# Fitting a minibinder to the sHSP domain of CPUR_05420

The surface this binder covers is a stretch of beta strands and neighbouring loops, where an exposed tyrosine and a cysteine sit among charged and small polar side chains. It belongs to the sHSP domain of CPUR_05420, an SHSP domain-containing protein from Claviceps purpurea.

Target sequence: ETKKSFTPDIDVVETPESYSVQASLPGAKKEDVKVSWDPSTYELRIEGVVSRSVGNDEEGEKKTEQSGRFSLRERQTGKFCRTVYLGSQVDGDKIEEGGLSAGMDDGVLRIAVPRQGSGKGVKEITIV

Starting minibinder, 82 residues: SEKEMYRRIIRMNERAIKNYEDGYPGGGDINDEKIKLFSSVDDEEFKKAALELVELVEKEDPDVEEIISVHRKMISLLKKLL

This is the structural model for those sequences.
């Protein structure tokens, strides 16, 4: 009776330029996934829903016949929400400038979160 | 500031409680960075509660009501430090 939910597996890899966040979401549609950043907590929020493709949807859809019986039912589907704390080294200014990027490919959501101090160090100086 | 850090941690715990109440088992995720943050709070009761939270979340079949209770305890402890 309770709506099904699950917890997608996530990797976070710190690189010199960014935090690379990768979430396993096989079967998720890009339009059903939302990624947001909360600067008050330094957390990345990944939320959405993964629908099963078997038969008619039960809620709000016309029902003409059942499309089969599960012999096994192990795929992670339903609502999901993960909240990942990345910390104060996230470059919030770059995020405000549109530096947060996300893409989904092969059932993996990949998010690049800019990191403070990235690209600093070597700076080419113009000779005047 | 230290108090801004406490307020952030309070908001994190409030957010986690809301996520669990909304039926999201992943709403209270604990990663290494969060553990480091919680460990930086100079209050032994808070650190003990944070360790309890980690143990509860890592169980095979976590008890959501118990997890929420520990989140509330952590919030209460930090509010005393404000």
């Amino acid at each position: 009776e309770t709506k099904k939910s699950f917890t997608p597996d996530i990797d976070v890899v710190e690189t010199p330029e960014s935090y690379s966040v990768q979430a396993s979401l096989p079967g998720a549609k890009k339009e059903d996934v939302k990624v947001s950043w909360d600067p008050s907590t330094y957390e990345l929020r990944i939320e959405g829903v993964v629908s099963r493709s078997v038969g008619n949807d039960e809620e709000g859809e016309k029902k003409t016949e059942q499309s089969g019986r599960f012999s096994l039912r192990e795929r992670q589907t339903g609502k999901f929400c993960r909240t990942v704390y990345l910390g104060s080294q996230v470059d919030g200014d770059k995020i405000e400038e549109g530096g947060l990027s996300a893409g989904m490919d092969d059932g993996v959501l990949r998010i690049a979160v800019p990191r403070q101090g990235s690209g600093k160090g070597v700076k080419e100086i113009t000779i005047v | 500031s230290e108090k801004e850090m406490y307020r952030r941690i309070i908001r994190m715990n409030e957010r986690a409680i809301k996520n669990y109440e909304d039926g999201y088992p992943g709403g209270g995720d604990i990663n290494d960075e969060k553990i480091k943050l919680f460990s930086s709070v100079d209050d032994e009761e808070f650190k003990k509660a944070a360790l309890e939270l980690v143990e509860l979340v890592e169980k095979e079949d976590p008890d959501v009501e118990e997890i929420i209770s520990v989140h509330r305890k952590m919030i209460s402890l930090l509010k005393k430090l404000l």

The binder's helix 1 lies along the target's D38 to R45 stretch, the following loop reaches target S5, T7 and K79 to R82, and helix 2 rests on target Y85. All structures and binding changes here are computational predictions, unconfirmed by measurement. Each design is compared with the best one so far, called the parent.

## 1. Positions 11, 25 and 33

This design swaps R to Q at position 11, P to L at position 25 and E to M at position 33. The predicted effect on binding is neutral.

On helix 1, Q11 keeps a hydrogen bond to target S40 but loses arginine's packing and backbone bond there. Loop residue L25 engages target S5, and M33 on helix 2 reaches target L86 as well as Y85. Gains and losses may cancel, and the parent stays.

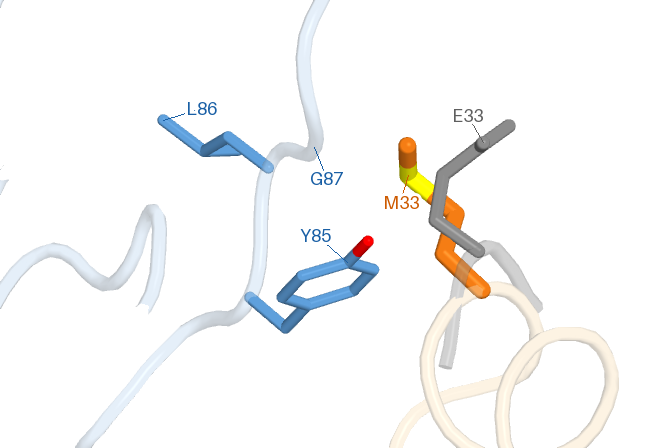
E to M at position 33 with target Y85, L86 and G87, showing the old side chain in gray, the new in orange and target residues in blue. Only one of the repeated predictions is pictured each time, with dashes for its possible hydrogen bonds; the discussion ignores those that don't recur across predictions.

## 2. Positions 15 and 34

For R to Y at position 15 and K to F at position 34, the predicted change in binding is a large decrease.

In the parent, R15 forms a salt bridge with target D38, while K34 pairs with target E43 and lies against Y85. Aromatic rings cannot replace those charges, a plausible cause. The new complex cannot be modelled reliably, though, and neither swap can be blamed alone. Both are dropped.

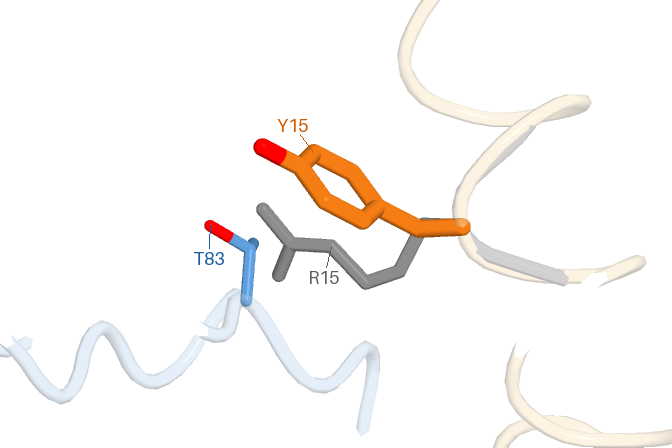
R to Y at position 15 with target T83, the old binder laid onto the new pose.

## 3. Positions 26 and 33

With G to P at position 26 and E to L at position 33, the complex is predicted to form about as readily.

Proline, which has no backbone NH, loses glycine's hydrogen bond to target T7. However, L33 adds contact with target L86, and the backbone of binder G28 bonds to target R82. It looks like an even trade, and neither swap is kept.

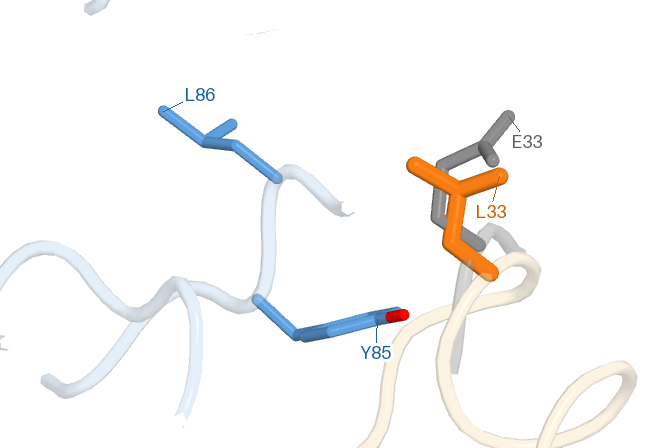
E to L at position 33 with target Y85 and L86.

## 4. Positions 22, 31 and 37

Relative to the parent, D to Q at position 22, N to I at position 31 and L to M at position 37 make the predicted interaction much weaker.

Q22 only grazes the target, and M37 sits on target Y85 as leucine does. The clearest loss is loop residue N31's hydrogen bond to the backbone of target Y85, which an isoleucine side chain cannot make. That swap is the leading suspect, though it is not isolated. The parent stands.

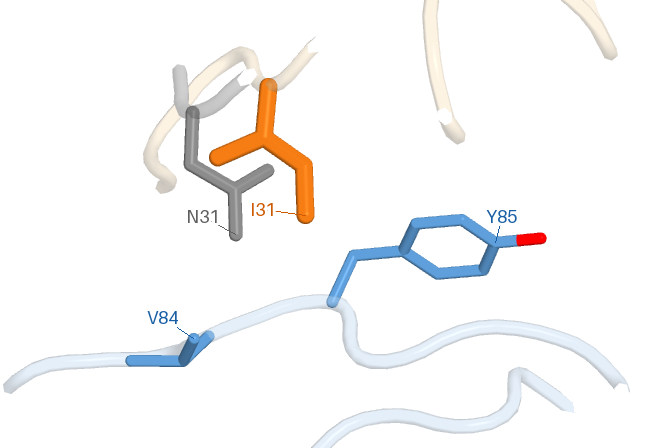
N to I at position 31 with target V84 and Y85.

## 5. Positions 24, 25 and 33

The swaps are Y to I at position 24, P to I at position 25 and E to N at position 33. In sum, the prediction is a setback.

Binder Y24 spans target K79, F80 and C81, whereas I24 touches only C81. I25 picks up target K3 and S5, and N33 bonds to target E14, but binder R8 and R11 lose hydrogen bonds to target S40. The losses apparently outweigh the gains, and nothing carries forward.

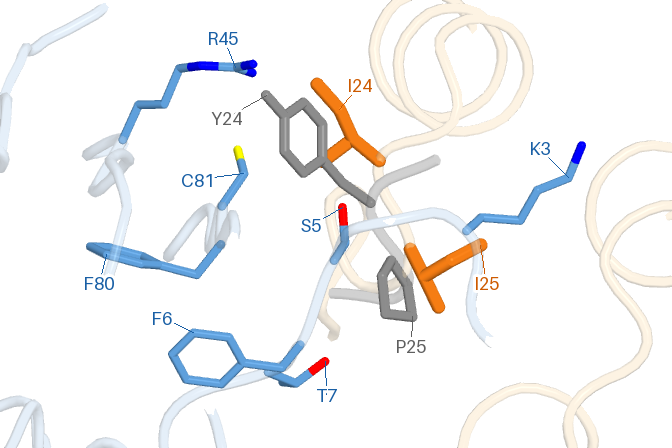
Y to I at position 24 and P to I at position 25 with target K3, S5, F6, T7, R45, F80 and C81.

## 6. Positions 8, 33 and 43

This design swaps R to I at position 8, E to L at position 33 and D to S at position 43. The predicted effect is slightly favorable for binding.

On helix 1, I8 trades arginine's hydrogen bonds with target S40 and Y42 for nonpolar contact with T41 and Y42. L33 extends to target L86, while binder position 43 makes no lasting contact either way. Hydrophobic packing may explain the small gain. All three swaps enter the new parent.

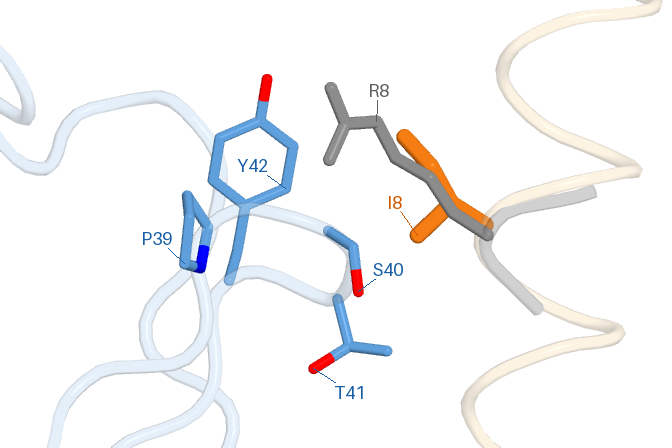
R to I at position 8 with target P39, S40, T41 and Y42.

## 7. Positions 24 and 37

For Y to D at position 24 and L to I at position 37, the computed change in binding is a steep decrease.

D24 gains a salt bridge with target R45 but gives up K79 and F80 and approaches the target's similarly charged E47. I37 still touches target Y85. The binder shifts, and N31 loses its bond to the target's Y85 backbone. Repulsion or altered helix packing could be responsible, and both swaps are discarded.

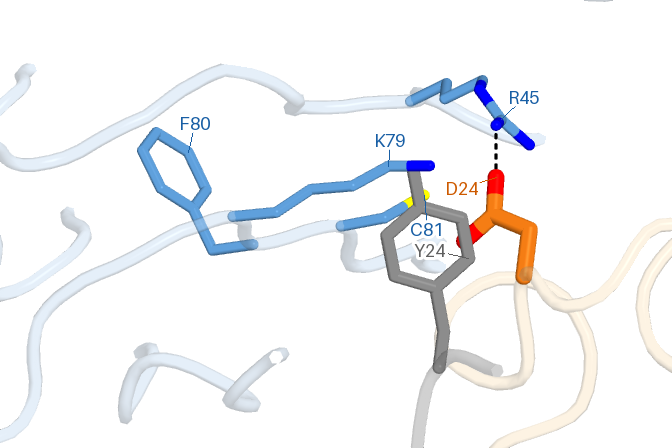
Y to D at position 24 with target R45, K79, F80 and C81.

## 8. Positions 8, 25 and 33

After I to R at position 8, P to Y at position 25 and L to N at position 33, the complex is expected to form about as readily as before.

R8 hydrogen-bonds to target P39, S40 and Y42. Y25 lies on target T2 and K3 rather than F6, and N33 exchanges target L86 for a bond to E14. Polar contacts seem able to substitute for nonpolar ones here. The parent is unchanged.

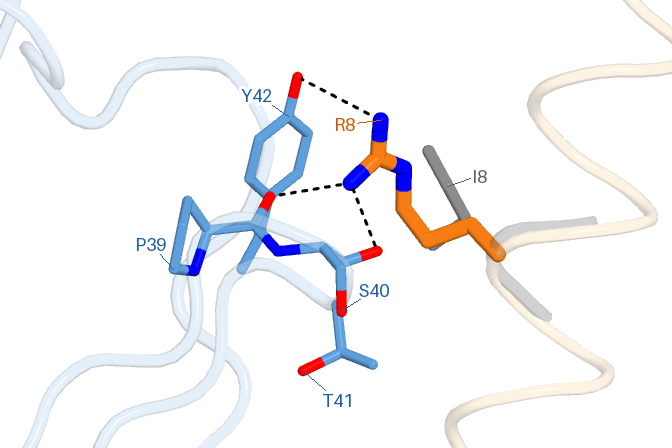
I to R at position 8 with target P39, S40, T41 and Y42.

## 9. Positions 24, 25 and 30

Against the parent, Y to L at position 24, P to Y at position 25 and I to V at position 30 leave the modelled interaction neither stronger nor weaker.

L24 retains only target C81, and position 30 still has no stable contact. Y25 meets target K4 and S5, while binder G23 and G26 pair backbone to backbone with target S5 and T83, perhaps offsetting the lost ring contacts. These swaps are not kept.

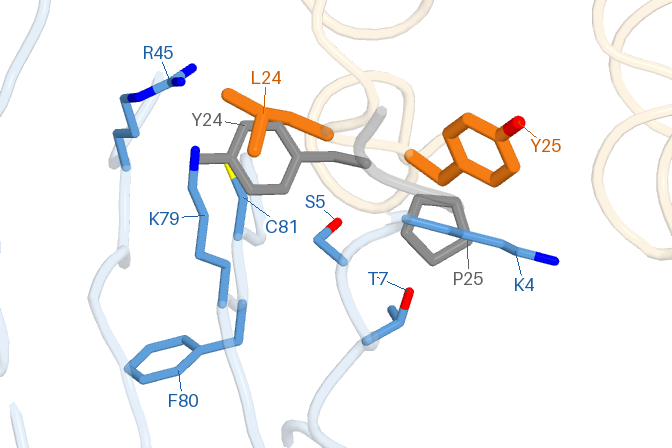
Y to L at position 24 and P to Y at position 25 with target K4, S5, T7, R45, K79, F80 and C81.

## 10. Positions 24 and 33

The swaps are Y to E at position 24 and L to E at position 33. Overall, the prediction is an improvement.

E24 leaves target K79 and F80, keeps C81 and forms a salt bridge with R45. The loop gains backbone bonds to target T83, while E33 holds target Y85 without L86. Being longer than aspartate, E24 may reach target R45 without crowding E47, although design 7 also alters position 37. Both glutamates join the parent.

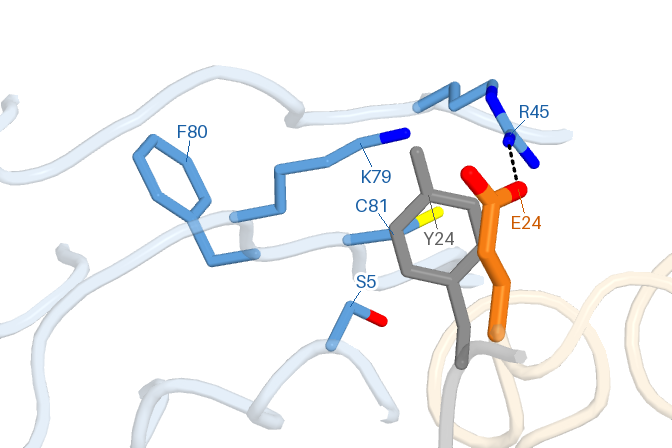
Y to E at position 24 with target S5, R45, K79, F80 and C81.

## 11. Positions 19 and 33

This design swaps N to D at position 19 and E to L at position 33. The computed effect on binding is neutral.

On helix 1, D19 turns a hydrogen bond with target R45 into a salt bridge, but binder E24 loses its own, suggesting that the acids compete. Binder R15 moves from target D38 to E43, and L33 regains target L86. The parent stays.

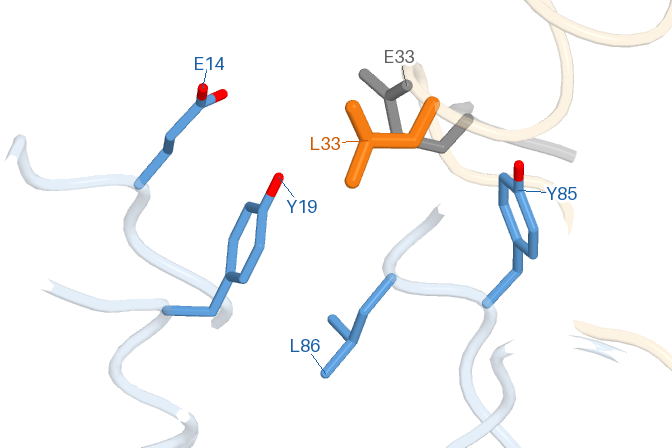
E to L at position 33 with target E14, Y19, Y85 and L86.

## 12. Positions 13, 24 and 39

For N to S at position 13, E to Y at position 24 and S to A at position 39, predicted binding decreases.

Y24 recovers target K79 and F80 but forfeits the salt bridge to R45, and binder G26 loses its bonds to target T7 and T83. Positions 13 and 39 make no consistent contact, so position 24 is the likeliest cause. None of the swaps is retained.

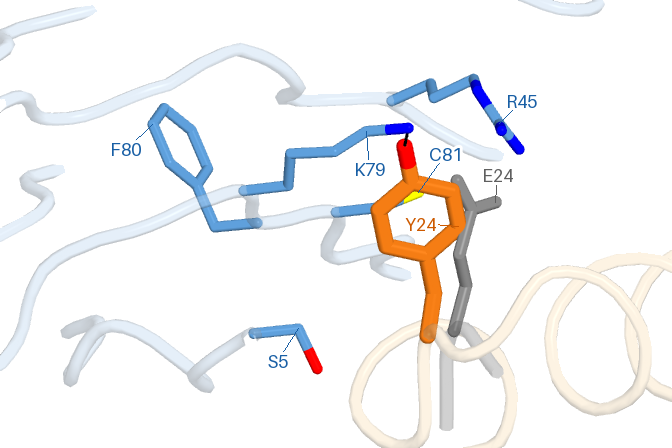
E to Y at position 24 with target S5, R45, K79, F80 and C81.

## 13. Positions 19, 24 and 26

With N to D at position 19, E to V at position 24 and G to V at position 26, the complex is predicted to form more readily.

D19 takes over the salt bridge to target R45, V24 rests on target C81, and binder R15 switches to target E43 and T83. Compared with design 11, having no rival acid may help. V26 loses glycine's bonds to target T7 and T83, so contacts explain the gain only partly. This becomes the parent.

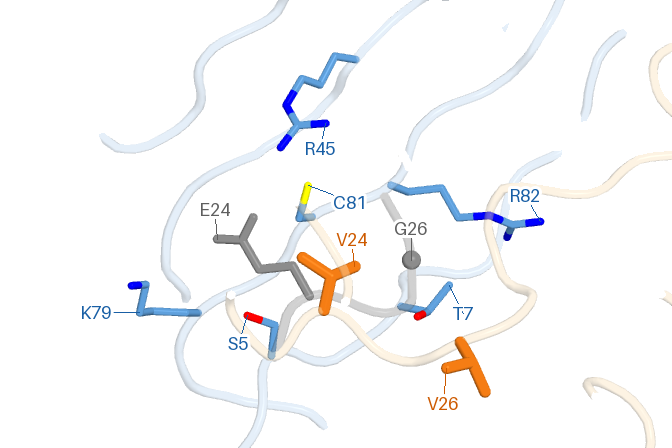
E to V at position 24 and G to V at position 26 with target S5, T7, R45, K79, C81 and R82.

## 14. Positions 15, 28 and 33

Relative to the parent, R to L at position 15, G to Q at position 28 and E to L at position 33 make the predicted interaction far weaker.

L15 loses arginine's salt bridge to target E43 and hardly reaches the surface. Q28 loses glycine's backbone bond to target R82, and binder N31 no longer bonds to target Y85. L33 stays on that tyrosine and is tolerated in other designs, which points to the other two swaps. The parent is kept.

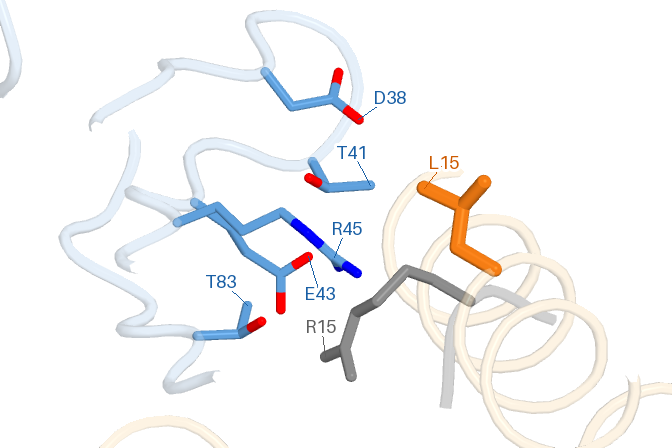
R to L at position 15 with target D38, T41, E43, R45 and T83.

## What this target wants from a binder

Design 13 is the best overall and is predicted to bind far better than the start. It carries I8, D19, V24, V26 and S43, with position 33 back at glutamate.

Final sequence: SEKEMYRIIIRMNERAIKDYEDGVPVGGDINDEKIKLFSSVDSEEFKKAALELVELVEKEDPDVEEIISVHRKMISLLKKLL

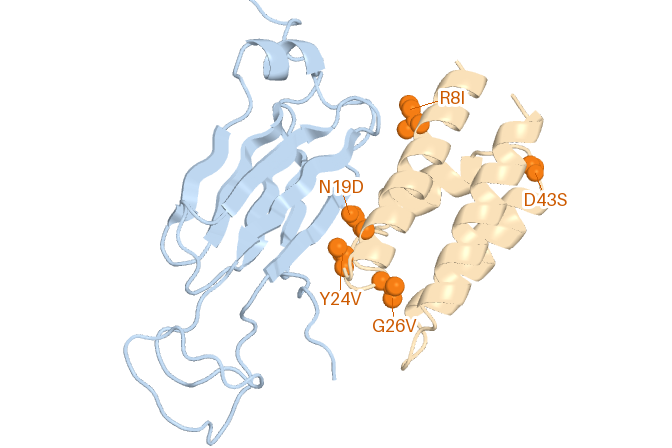
The whole final complex, with the target in pale blue, the binder in pale orange and side chains that differ from the start as orange spheres.

The predictions favor matched charges: binder R15 and K34 facing target E43, and an acid facing target R45, supplied by either D19 or E24. They also favor N31 bonding to the backbone of target Y85, with binder M12, E33, K34 and L37 around that tyrosine. Nonpolar I8 suits target T41 and Y42, and compact V24 suffices on target C81 when D19 is present. Binder positions 25 and 33 appear more forgiving.

The swaps to avoid, with the caveat that each comes bundled with others, are those that remove the positive charges at 15 and 34, make position 31 nonpolar, replace G28 with glutamine, or put aspartate at 24 near target E47.